# Designing a minibinder around a tryptophan on N5-carboxyaminoimidazole ribonucleotide mutase

A lone tryptophan sits on a helix of N5-carboxyaminoimidazole ribonucleotide mutase, an enzyme of purine biosynthesis. Together with the edge of a neighboring β-strand, it formed the site for a 67-residue minibinder.

Target sequence: MKPLVGVIMGSISDWEYMKKAVEVLKEFGVPHEVKVVSAHRTPELMYEYAKTARERGIEVIIAGAGGSAHLPGMTASMTTLPVIGVPIPTKNLGGVDSLYSIVQMPAGIPVATVAIGNATNAGLLAVRILSIKYPEYAKKLDEYTEKLKEKVAKMNEELQKEVENGI

Starting binder: GVTLDAEFETKDGSTIEIKQFYDPSGAEGDDSKAEVIRMLQSLMRLYSDDPETVAILAALVEEVRSN

Here is the predicted structure of the unmutated complex.
């Protein structure tokens, strides 16, 4: 099957967070691309990636960046595909600089931005977008939601046992 | 420095592309070689159900180590 979601990052240091999006895509069986390219050395490769993505069959792009986080906005300016931005945590500002760099794109160039470091939700949002077209992903999302409800119910049950045992 | 430049297709039809500069000397304060190896090993775990992909990633680890 051709890749449907592109997961891109401009630095290998982003992989620790961005791998969580890939984990979601694998769990849902979504064909994807993983692109780790040093944007400082070869920014034109990311321009070409974004420009050609639609004709290559990509339907959603997940782009992670930290600091002066230009990759998600640059990507969104080069394609009309949905772009999901993941702000990466930074040592000095915790990723607030990443977040602002991504969310403050001018009107006309949207980036759908998730919480700092939350590439899991970027993966899930990509699956939600695909689920409009692919019913199998809608079904898997329903199953995922039921599993999450069961997990929460178990956590509440364990907490109640700890409260009762502490008495 | 050296560029790790690899592109390949996984069993499920996904693609992995890495074009990452690193310092093969491991000069003090430059962890880029170790970071590249850790990412490759992380990908090996993520695609562990795909032995051909794991083999490619393992060969890339050895390439980076041998620099």
């Amino acid at each position: 099957m051709k890749p449907l979601v592109g997961v891109i990052m401009g630095s290998i240091s982003d992989w620790e967070y961005m791998k969580k999006a890939v984990e979601v895509l694998k769990e849902f069986g979504v064909p994807h691309e993983v692109k780790v390219v040093s944007a400082h050395r070869t920014p034109e490769l990311m321009y070409e990636y974004a420009k050609t993505a639609r004709e290559r069959g990509i339907e959603v792009i997940i782009a992670g960046a930290g600091g002066s986080a230009h990759l998600p906005g640059m990507t969104a300016s080069m394609t009309t595909l949905p772009v999901i931005g993941v702000p990466i945590p930074t040592k000095n500002l915790g990723g607030v600089d990443s977040l602002y760099s991504i969310v403050q794109m001018p009107a006309g160039i949207p980036v759908a931005t998730v919480a700092i470091g939350n590439a899991t939700n970027a993966g899930l949002l990509a699956v939600r977008i695909l689920s409009i077209k692919y019913p199998e992903y809608a079904k898997k999302l329903d199953e995922y939601t039921e599993k999450l409800k069961e997990k929460v119910a178990k956590m509440n049950e364990e907490l109640q046992k700890e409260v009762e045992n502490g008495i | 420095g050296v560029t790790l430049d690899a592109e390949f297709e996984t069993k499920d039809g996904s693609t992995i592309e890495i074009k990452q500069f690193y310092d093969p000397s491991g000069a003090e304060g430059d962890d880029s070689k170790a970071e590249v190896i850790r990412m490759l090993q992380s990908l090996m775990r993520l695609y562990s159900d795909d032995p051909e992909t794991v083999a490619i990633l393992a060969a890339l680890v050895e390439e980076v180590r041998s620099n």

Every structure here was computed rather than measured, as was every verdict on whether a mutation strengthened, weakened or maintained binding.

In the starting model, the binder's second strand paired with the target's backbone from His32 to Ser38. Its first helix lay across the target's Ile12 and Trp15 and reached as far as Lys26. Each variant was compared with the parent sequence, meaning the best design at that point. All mutations were in the binder.

## 1. Leu46→Lys

Leu46→Lys scored far below the parent sequence. The leucine, on the binder's first helix, had rested against the target's Trp15, Val22, Glu23 and Lys26, and with lysine the model could not place the binder reliably. A charge was probably hard to accommodate among those rings and hydrocarbon stems, especially beside another lysine.

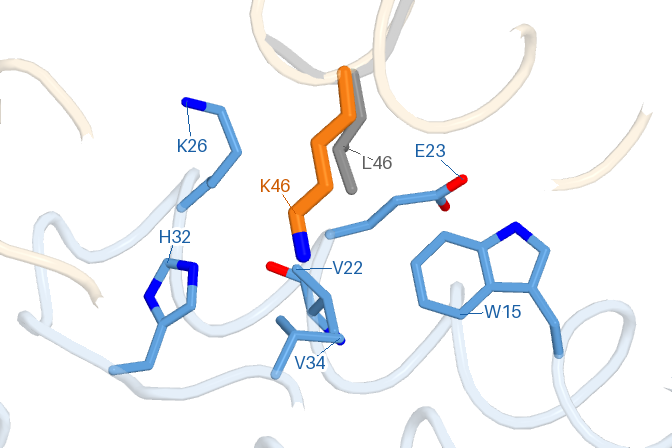
Leu46→Lys laid onto the parent's pose, with the old side chain gray, the new one orange and target residues, including Trp15, Val22 and Lys26, blue. Dashes in these pictures mark polar contacts in a single prediction; the text follows the consensus of the predictions, so the two can differ.

## 2. Phe21→Tyr

Phe21→Tyr was predicted to be harmless but offered no gain, so it was not kept. Either ring, projecting from the binder's second strand, leaned on the target's Arg41. The added hydroxyl apparently found nothing useful to do.

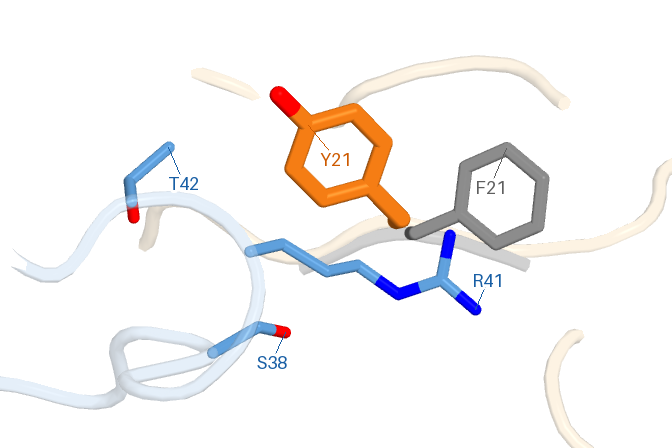
Phe21→Tyr beside the target's Ser38, Arg41 and Thr42.

## 3. Thr15→Asn and Met39→Arg

Together, Thr15→Asn and Met39→Arg were computed to be strongly unfavorable. The binder's Thr15 had made backbone hydrogen bonds to the target's His32 and Val34, while Met39 had reached from the helix to the target's Ile12, Trp15 and Val36. No dependable binding geometry remained. Arginine may have put a charge into a greasy patch, and asparagine generally suits strands less well than threonine, but their effects could not be separated.

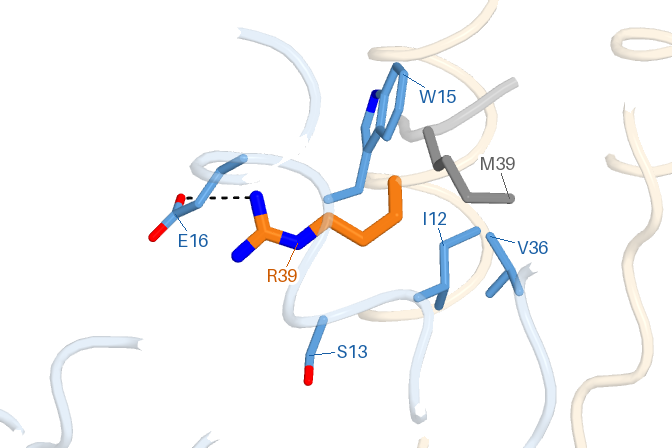
Met39→Arg among target residues including Ile12, Trp15 and Val36.

## 4. Asp30→Arg and Asp31→Glu

The variant carrying Asp30→Arg and Asp31→Glu ranked higher and became the parent sequence. Neither loop aspartate had held a lasting contact with the target. Now Glu31 formed a salt bridge with the target's Arg41, and Arg30 grazed its Ser11 and Ser13. The binder's Phe21 also gained a backbone hydrogen bond to the target's Ser38. Longer side chains plausibly brought the loop within reach, though the credit belongs to the pair.

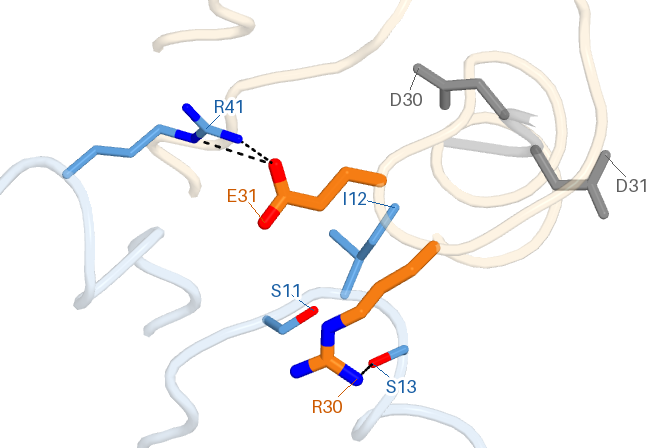
Asp30→Arg and Asp31→Glu near the target's Ser11, Ser13 and Arg41, with the old binder laid onto the new pose.

## 5. Phe21→Glu

Phe21→Glu was predicted to be helpful and was carried forward. This strand position gave up its contacts with the target's Ser38 and Arg41 and made no steady replacement, while the binder's Glu31 gained a hydrogen bond to the target's Ser11. A negative charge near Arg41 may have suited the surface, but the contacts did not fully explain the gain.

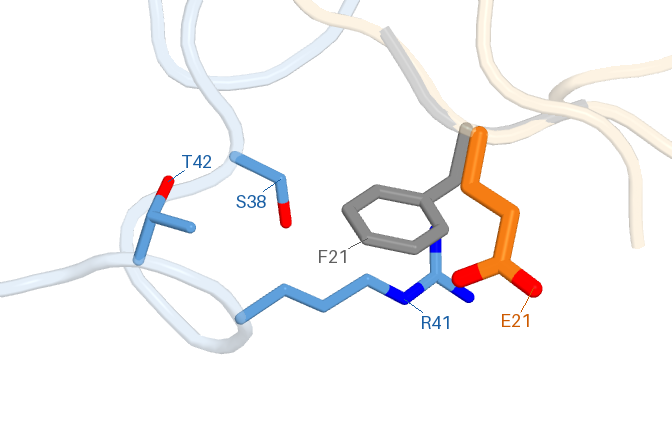
Phe21→Glu with the target's Ser38, Arg41 and Thr42.

## 6. Leu46→Ile

Leu46→Ile ranked about level with the parent sequence and was not adopted. Isoleucine covered the same target residues, Trp15, Val22, Glu23 and Lys26, as might be expected of an equally large hydrophobic side chain. Elsewhere, the binder's Asp12 gained a salt bridge to the target's Lys26, and its Glu35 lost a hydrogen bond to the target's Ser13.

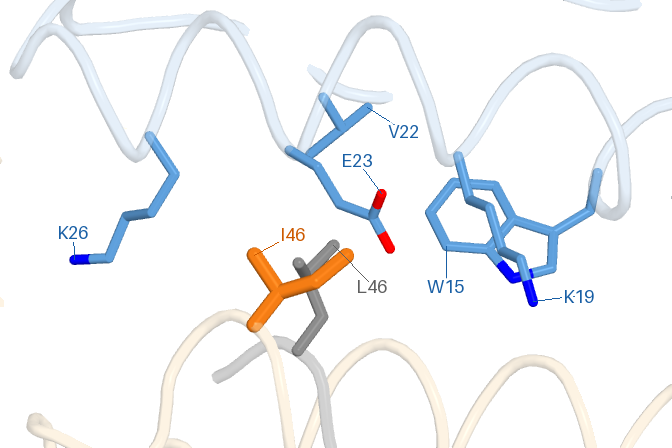
Leu46→Ile facing the target's Trp15, Val22, Glu23 and Lys26.

## 7. Glu7→Arg and Thr15→Val

With Glu7→Arg and Thr15→Val, the design was more likely to bind, by the model, and both mutations were kept. Position 7, on the binder's first strand, had no persistent target contact before or after. Val15 preserved the backbone pairing with the target's His32 and Val34. The contacts thus offered no explanation, although valine's preference for strands or the shift in overall charge could have contributed.

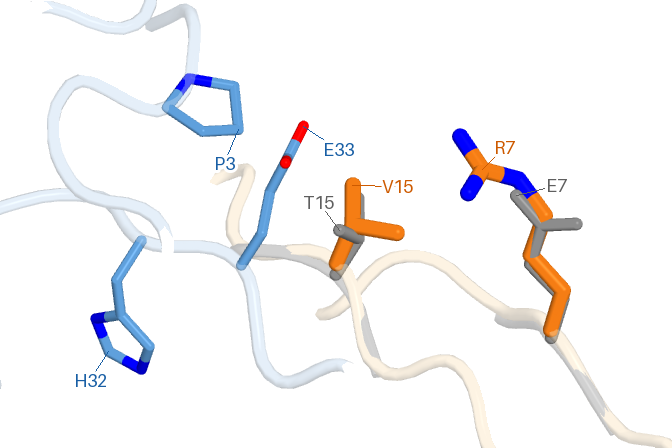
Thr15→Val and Glu7→Arg, shown with the target's Pro3, His32 and Glu33.

## 8. Leu43→Ala

Leu43→Ala ranked far lower than the parent sequence. Alanine still touched the target's Trp15, but its helix neighbors lost contacts: Met39 with the target's Val36, and Ser42 with Trp15. New interactions, including a salt bridge from the binder's Glu21 to the target's Arg41, did not compensate. Leucine's bulk probably helped seat the whole helix.

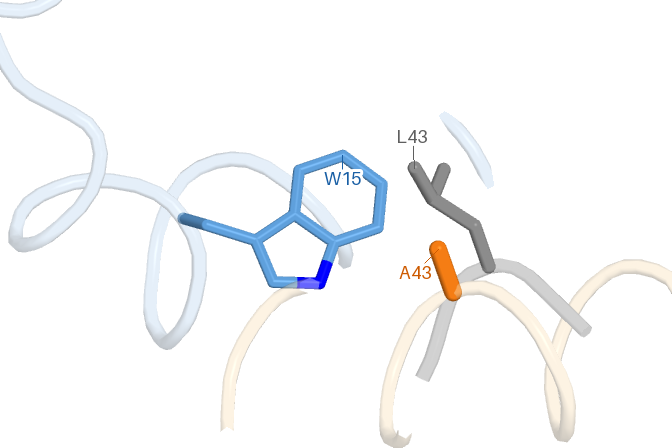
Leu43→Ala against the target's Trp15.

## 9. Leu46→Gln

Leu46→Gln was predicted to be very harmful. Glutamine kept contact with the target's Val22 but let go of Trp15, Glu23 and Lys26. Alongside the lysine and isoleucine results, this suggested that the helix needed a hydrophobic side chain here, and that even an uncharged polar one was a poor substitute.

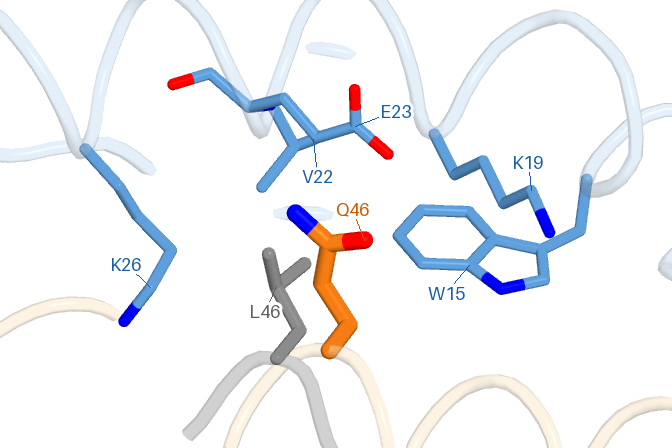
Leu46→Gln near the target's Trp15, Val22, Glu23 and Lys26.

## 10. Ser14→Asn

Ser14→Asn was computed to be neutral, and serine stayed. Both residues, early in the binder's second strand, lay against the target's His32 and hydrogen-bonded to its backbone and side chain. Either small polar group seemed able to do the job.

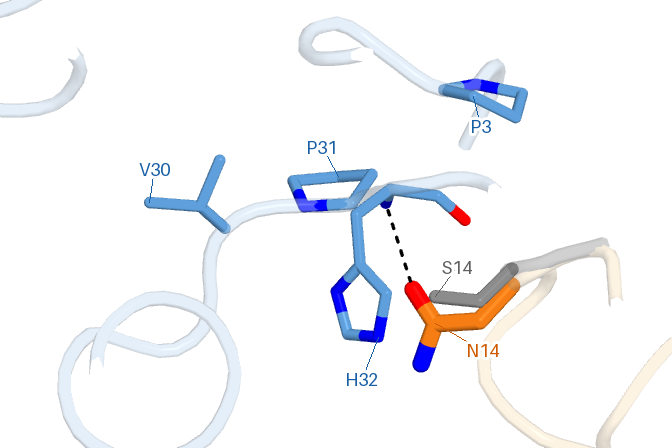
Ser14→Asn beside the target's Pro3, Val30, Pro31 and His32.

## 11. Leu46→Ile

Leu46→Ile, now made in a parent sequence containing Arg7 and Val15, scored above that parent and was retained. Isoleucine again met the target's Trp15, Val22, Glu23 and Lys26, and the binder's Asp12 again gained a salt bridge to Lys26. The binder's Arg45 also came close to the target's Lys19, a potentially repulsive pairing.

This time the binder's Glu35 kept its hydrogen bond to the target's Ser13. That may have mattered, but such similar contacts did not clearly explain the different result. A mutation's ranking can depend on the sequence around it.

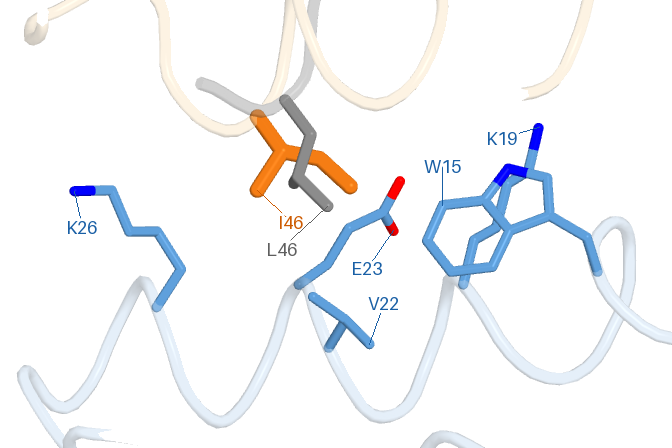
Leu46→Ile with the target's Trp15, Lys19, Val22, Glu23 and Lys26.

## 12. Ser42→Gln

Ser42→Gln scored on a par with the parent sequence and was set aside. Serine had rested on the target's Trp15, whereas glutamine hydrogen-bonded to it and extended from the helix to the target's Lys19. The binder's Arg45 no longer sat close to that lysine, yet this tidier arrangement brought no predicted benefit.

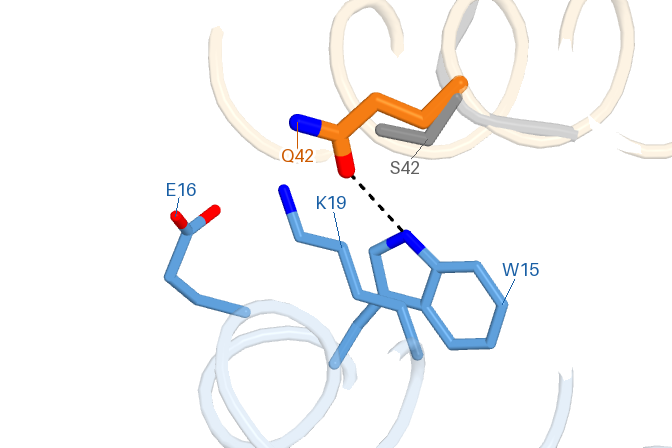
Ser42→Gln next to the target's Trp15, Glu16 and Lys19.

## 13. Val15→Lys

Val15→Lys left the ranking essentially unchanged, so valine remained. Lysine maintained the strand pairing with the target's His32 and Val34 and added a contact with its Pro3. Because that pairing used backbone atoms, it could presumably tolerate a quite different side chain.

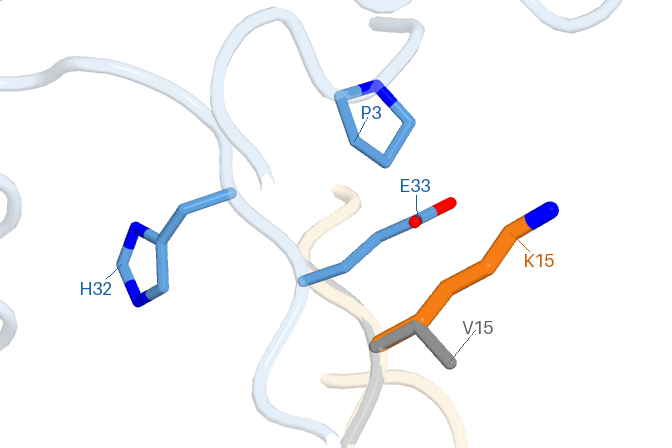
Val15→Lys alongside the target's Pro3, His32 and Glu33.

## 14. Val15→Arg

Val15→Arg was predicted to be harmless, without displacing the parent sequence. Arginine kept the backbone hydrogen bonds, lay against the target's Pro3 and Glu33, and formed a salt bridge with the latter. Surface salt bridges often yield little because water already satisfies both charges, which may have been the case here.

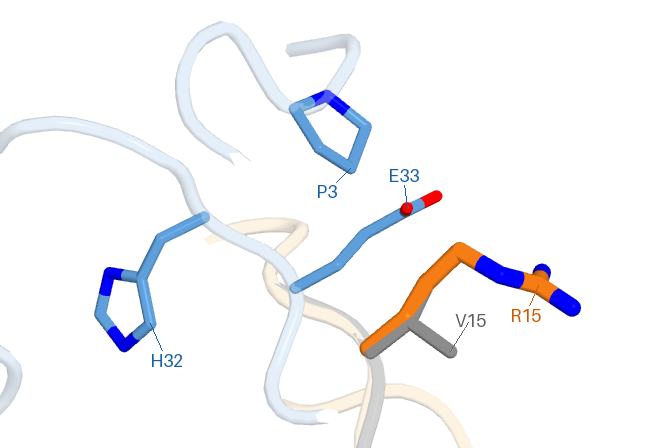
Val15→Arg with the target's Pro3, His32 and Glu33.

## 15. Glu17→Phe and Gln20→Phe

The combination of Glu17→Phe and Gln20→Phe was computed to be unfavorable. On the binder's second strand, Phe17 kept the backbone pairing and touched the target's Lys35 and Val37, but the salt bridge to Lys35 was gone. Phe20 met the target's Ile12 and Ser38 but lacked glutamine's hydrogen bond to the Ile12 backbone.

The binder's Glu31 also lost its hydrogen bonds to the target's Ser11 and Ser13. The new contacts apparently did not repay the polar losses, though neither mutation could be blamed alone.

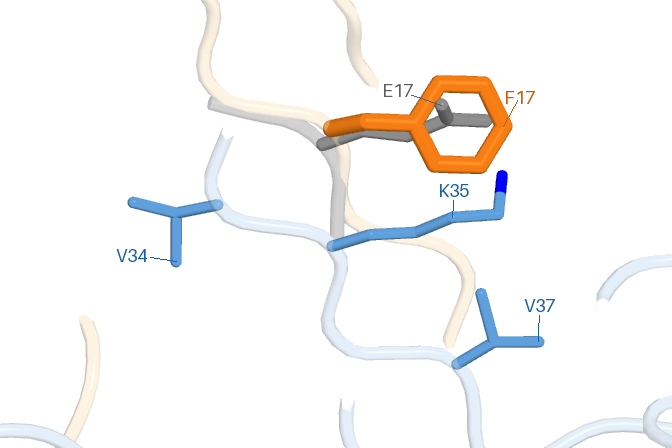
Glu17→Phe across from the target's Val34, Lys35 and Val37.

## 16. Ile16→Val

Ile16→Val made the design neither more nor less likely to bind, by the model, and was not kept. Both side chains only brushed the target's Val34, so trimming a carbon at this strand position probably removed little from the interface.

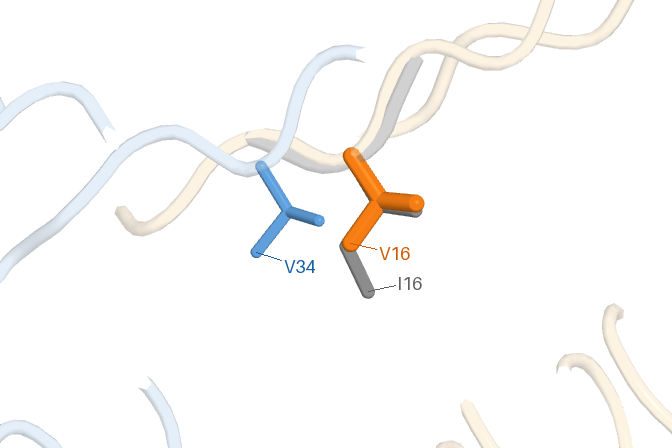
Ile16→Val near the target's Val34.

## 17. Ser14→Tyr and Tyr47→Val

The variant with Ser14→Tyr and Tyr47→Val scored far below the parent sequence. Ser14 on the strand and Tyr47 on the helix had both hydrogen-bonded to the target's His32, and Tyr47 had also leaned on its Lys26. After the swap, the model found no convincing docked arrangement. Crowding at position 14, the missing ring and hydroxyl at 47, or both could have been responsible.

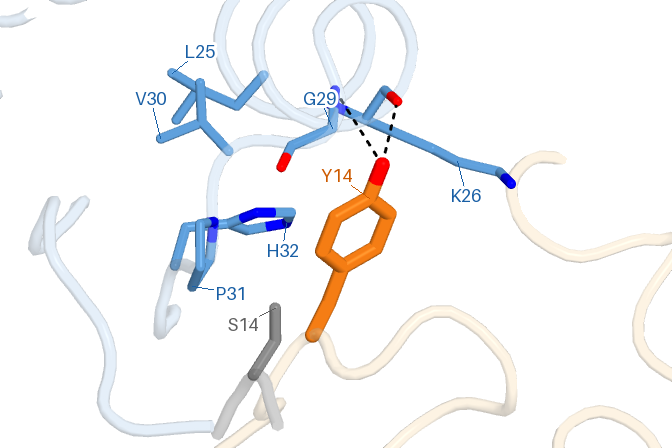
Ser14→Tyr amid target residues including Lys26, Val30, Pro31 and His32.

## 18. Met39→Thr and Ser42→Glu

Met39→Thr with Ser42→Glu ranked alongside the parent sequence, which stayed in place. Threonine still touched the target's Ile12 and Trp15 but fell short of Val36. A helical turn away, glutamate hydrogen-bonded to the target's Trp15 and formed a salt bridge with its Lys19. A loss and a gain may have canceled, or both changes may have been minor.

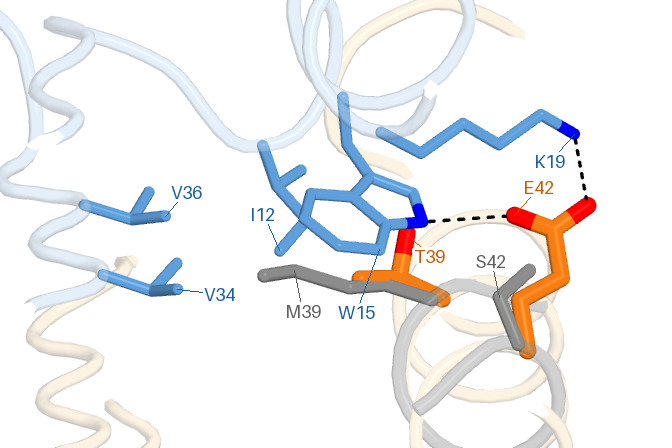
Met39→Thr and Ser42→Glu with the target's Ile12, Trp15, Lys19 and Val36.

## 19. Asp49→Phe

Asp49→Phe left the design much less likely to bind, by the model. The aspartate, in the loop after the binder's first helix, had formed a salt bridge with the target's Lys26. Phenylalanine lay against that lysine but could not balance its charge. The lost pairing was a likely cause, and aspartate may also have helped shape the loop.

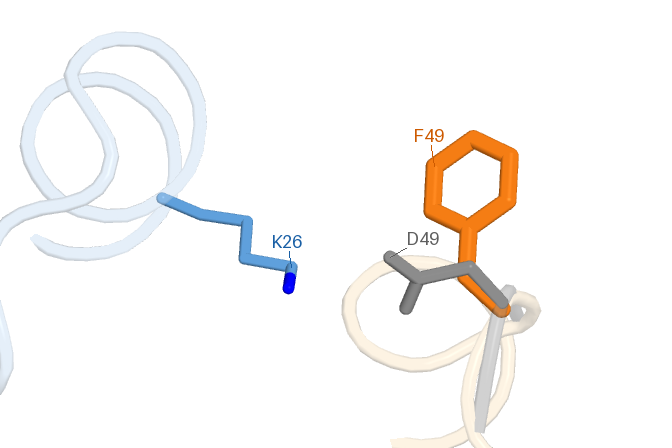
Asp49→Phe beside the target's Lys26.

## What the predictions favor

The best design was variant 11, which ranked far above the start. It carried Glu7→Arg, Thr15→Val, Phe21→Glu, Asp30→Arg, Asp31→Glu and Leu46→Ile, and its interface was predicted with confidence.

Final binder: GVTLDARFETKDGSVIEIKQEYDPSGAEGRESKAEVIRMLQSLMRIYSDDPETVAILAALVEEVRSN

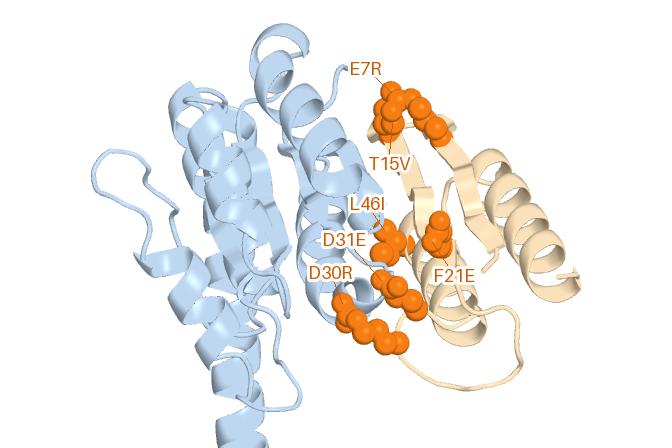
The final complex, with the target pale blue, the binder pale orange and side chains that differ from the start as orange spheres.

The predictions favor a hydrophobic helix face over the target's Trp15, built from the binder's Met39, Leu43 and an isoleucine or leucine at 46. They argue against shrinking position 43 to alanine or making 46 polar. Position 42 tolerated glutamine, while changes at 39 were tested only in pairs.

Beside the helix, they favor a strand whose positions 15, 17 and 19 pair with the target's backbone. Valine, lysine and arginine served about equally at 15. Polar residues at 17 and 20 ranked above a pair of phenylalanines, and glutamate was preferred at 21. The loop pair Arg30 and Glu31 extended the interface to the target's Ser11 and Ser13.

At the other end, the models favor a small polar residue at binder position 14 together with Tyr47 around the target's His32, and Asp49 opposite the target's Lys26. Trading these polar partnerships for hydrophobic contact is the change to avoid.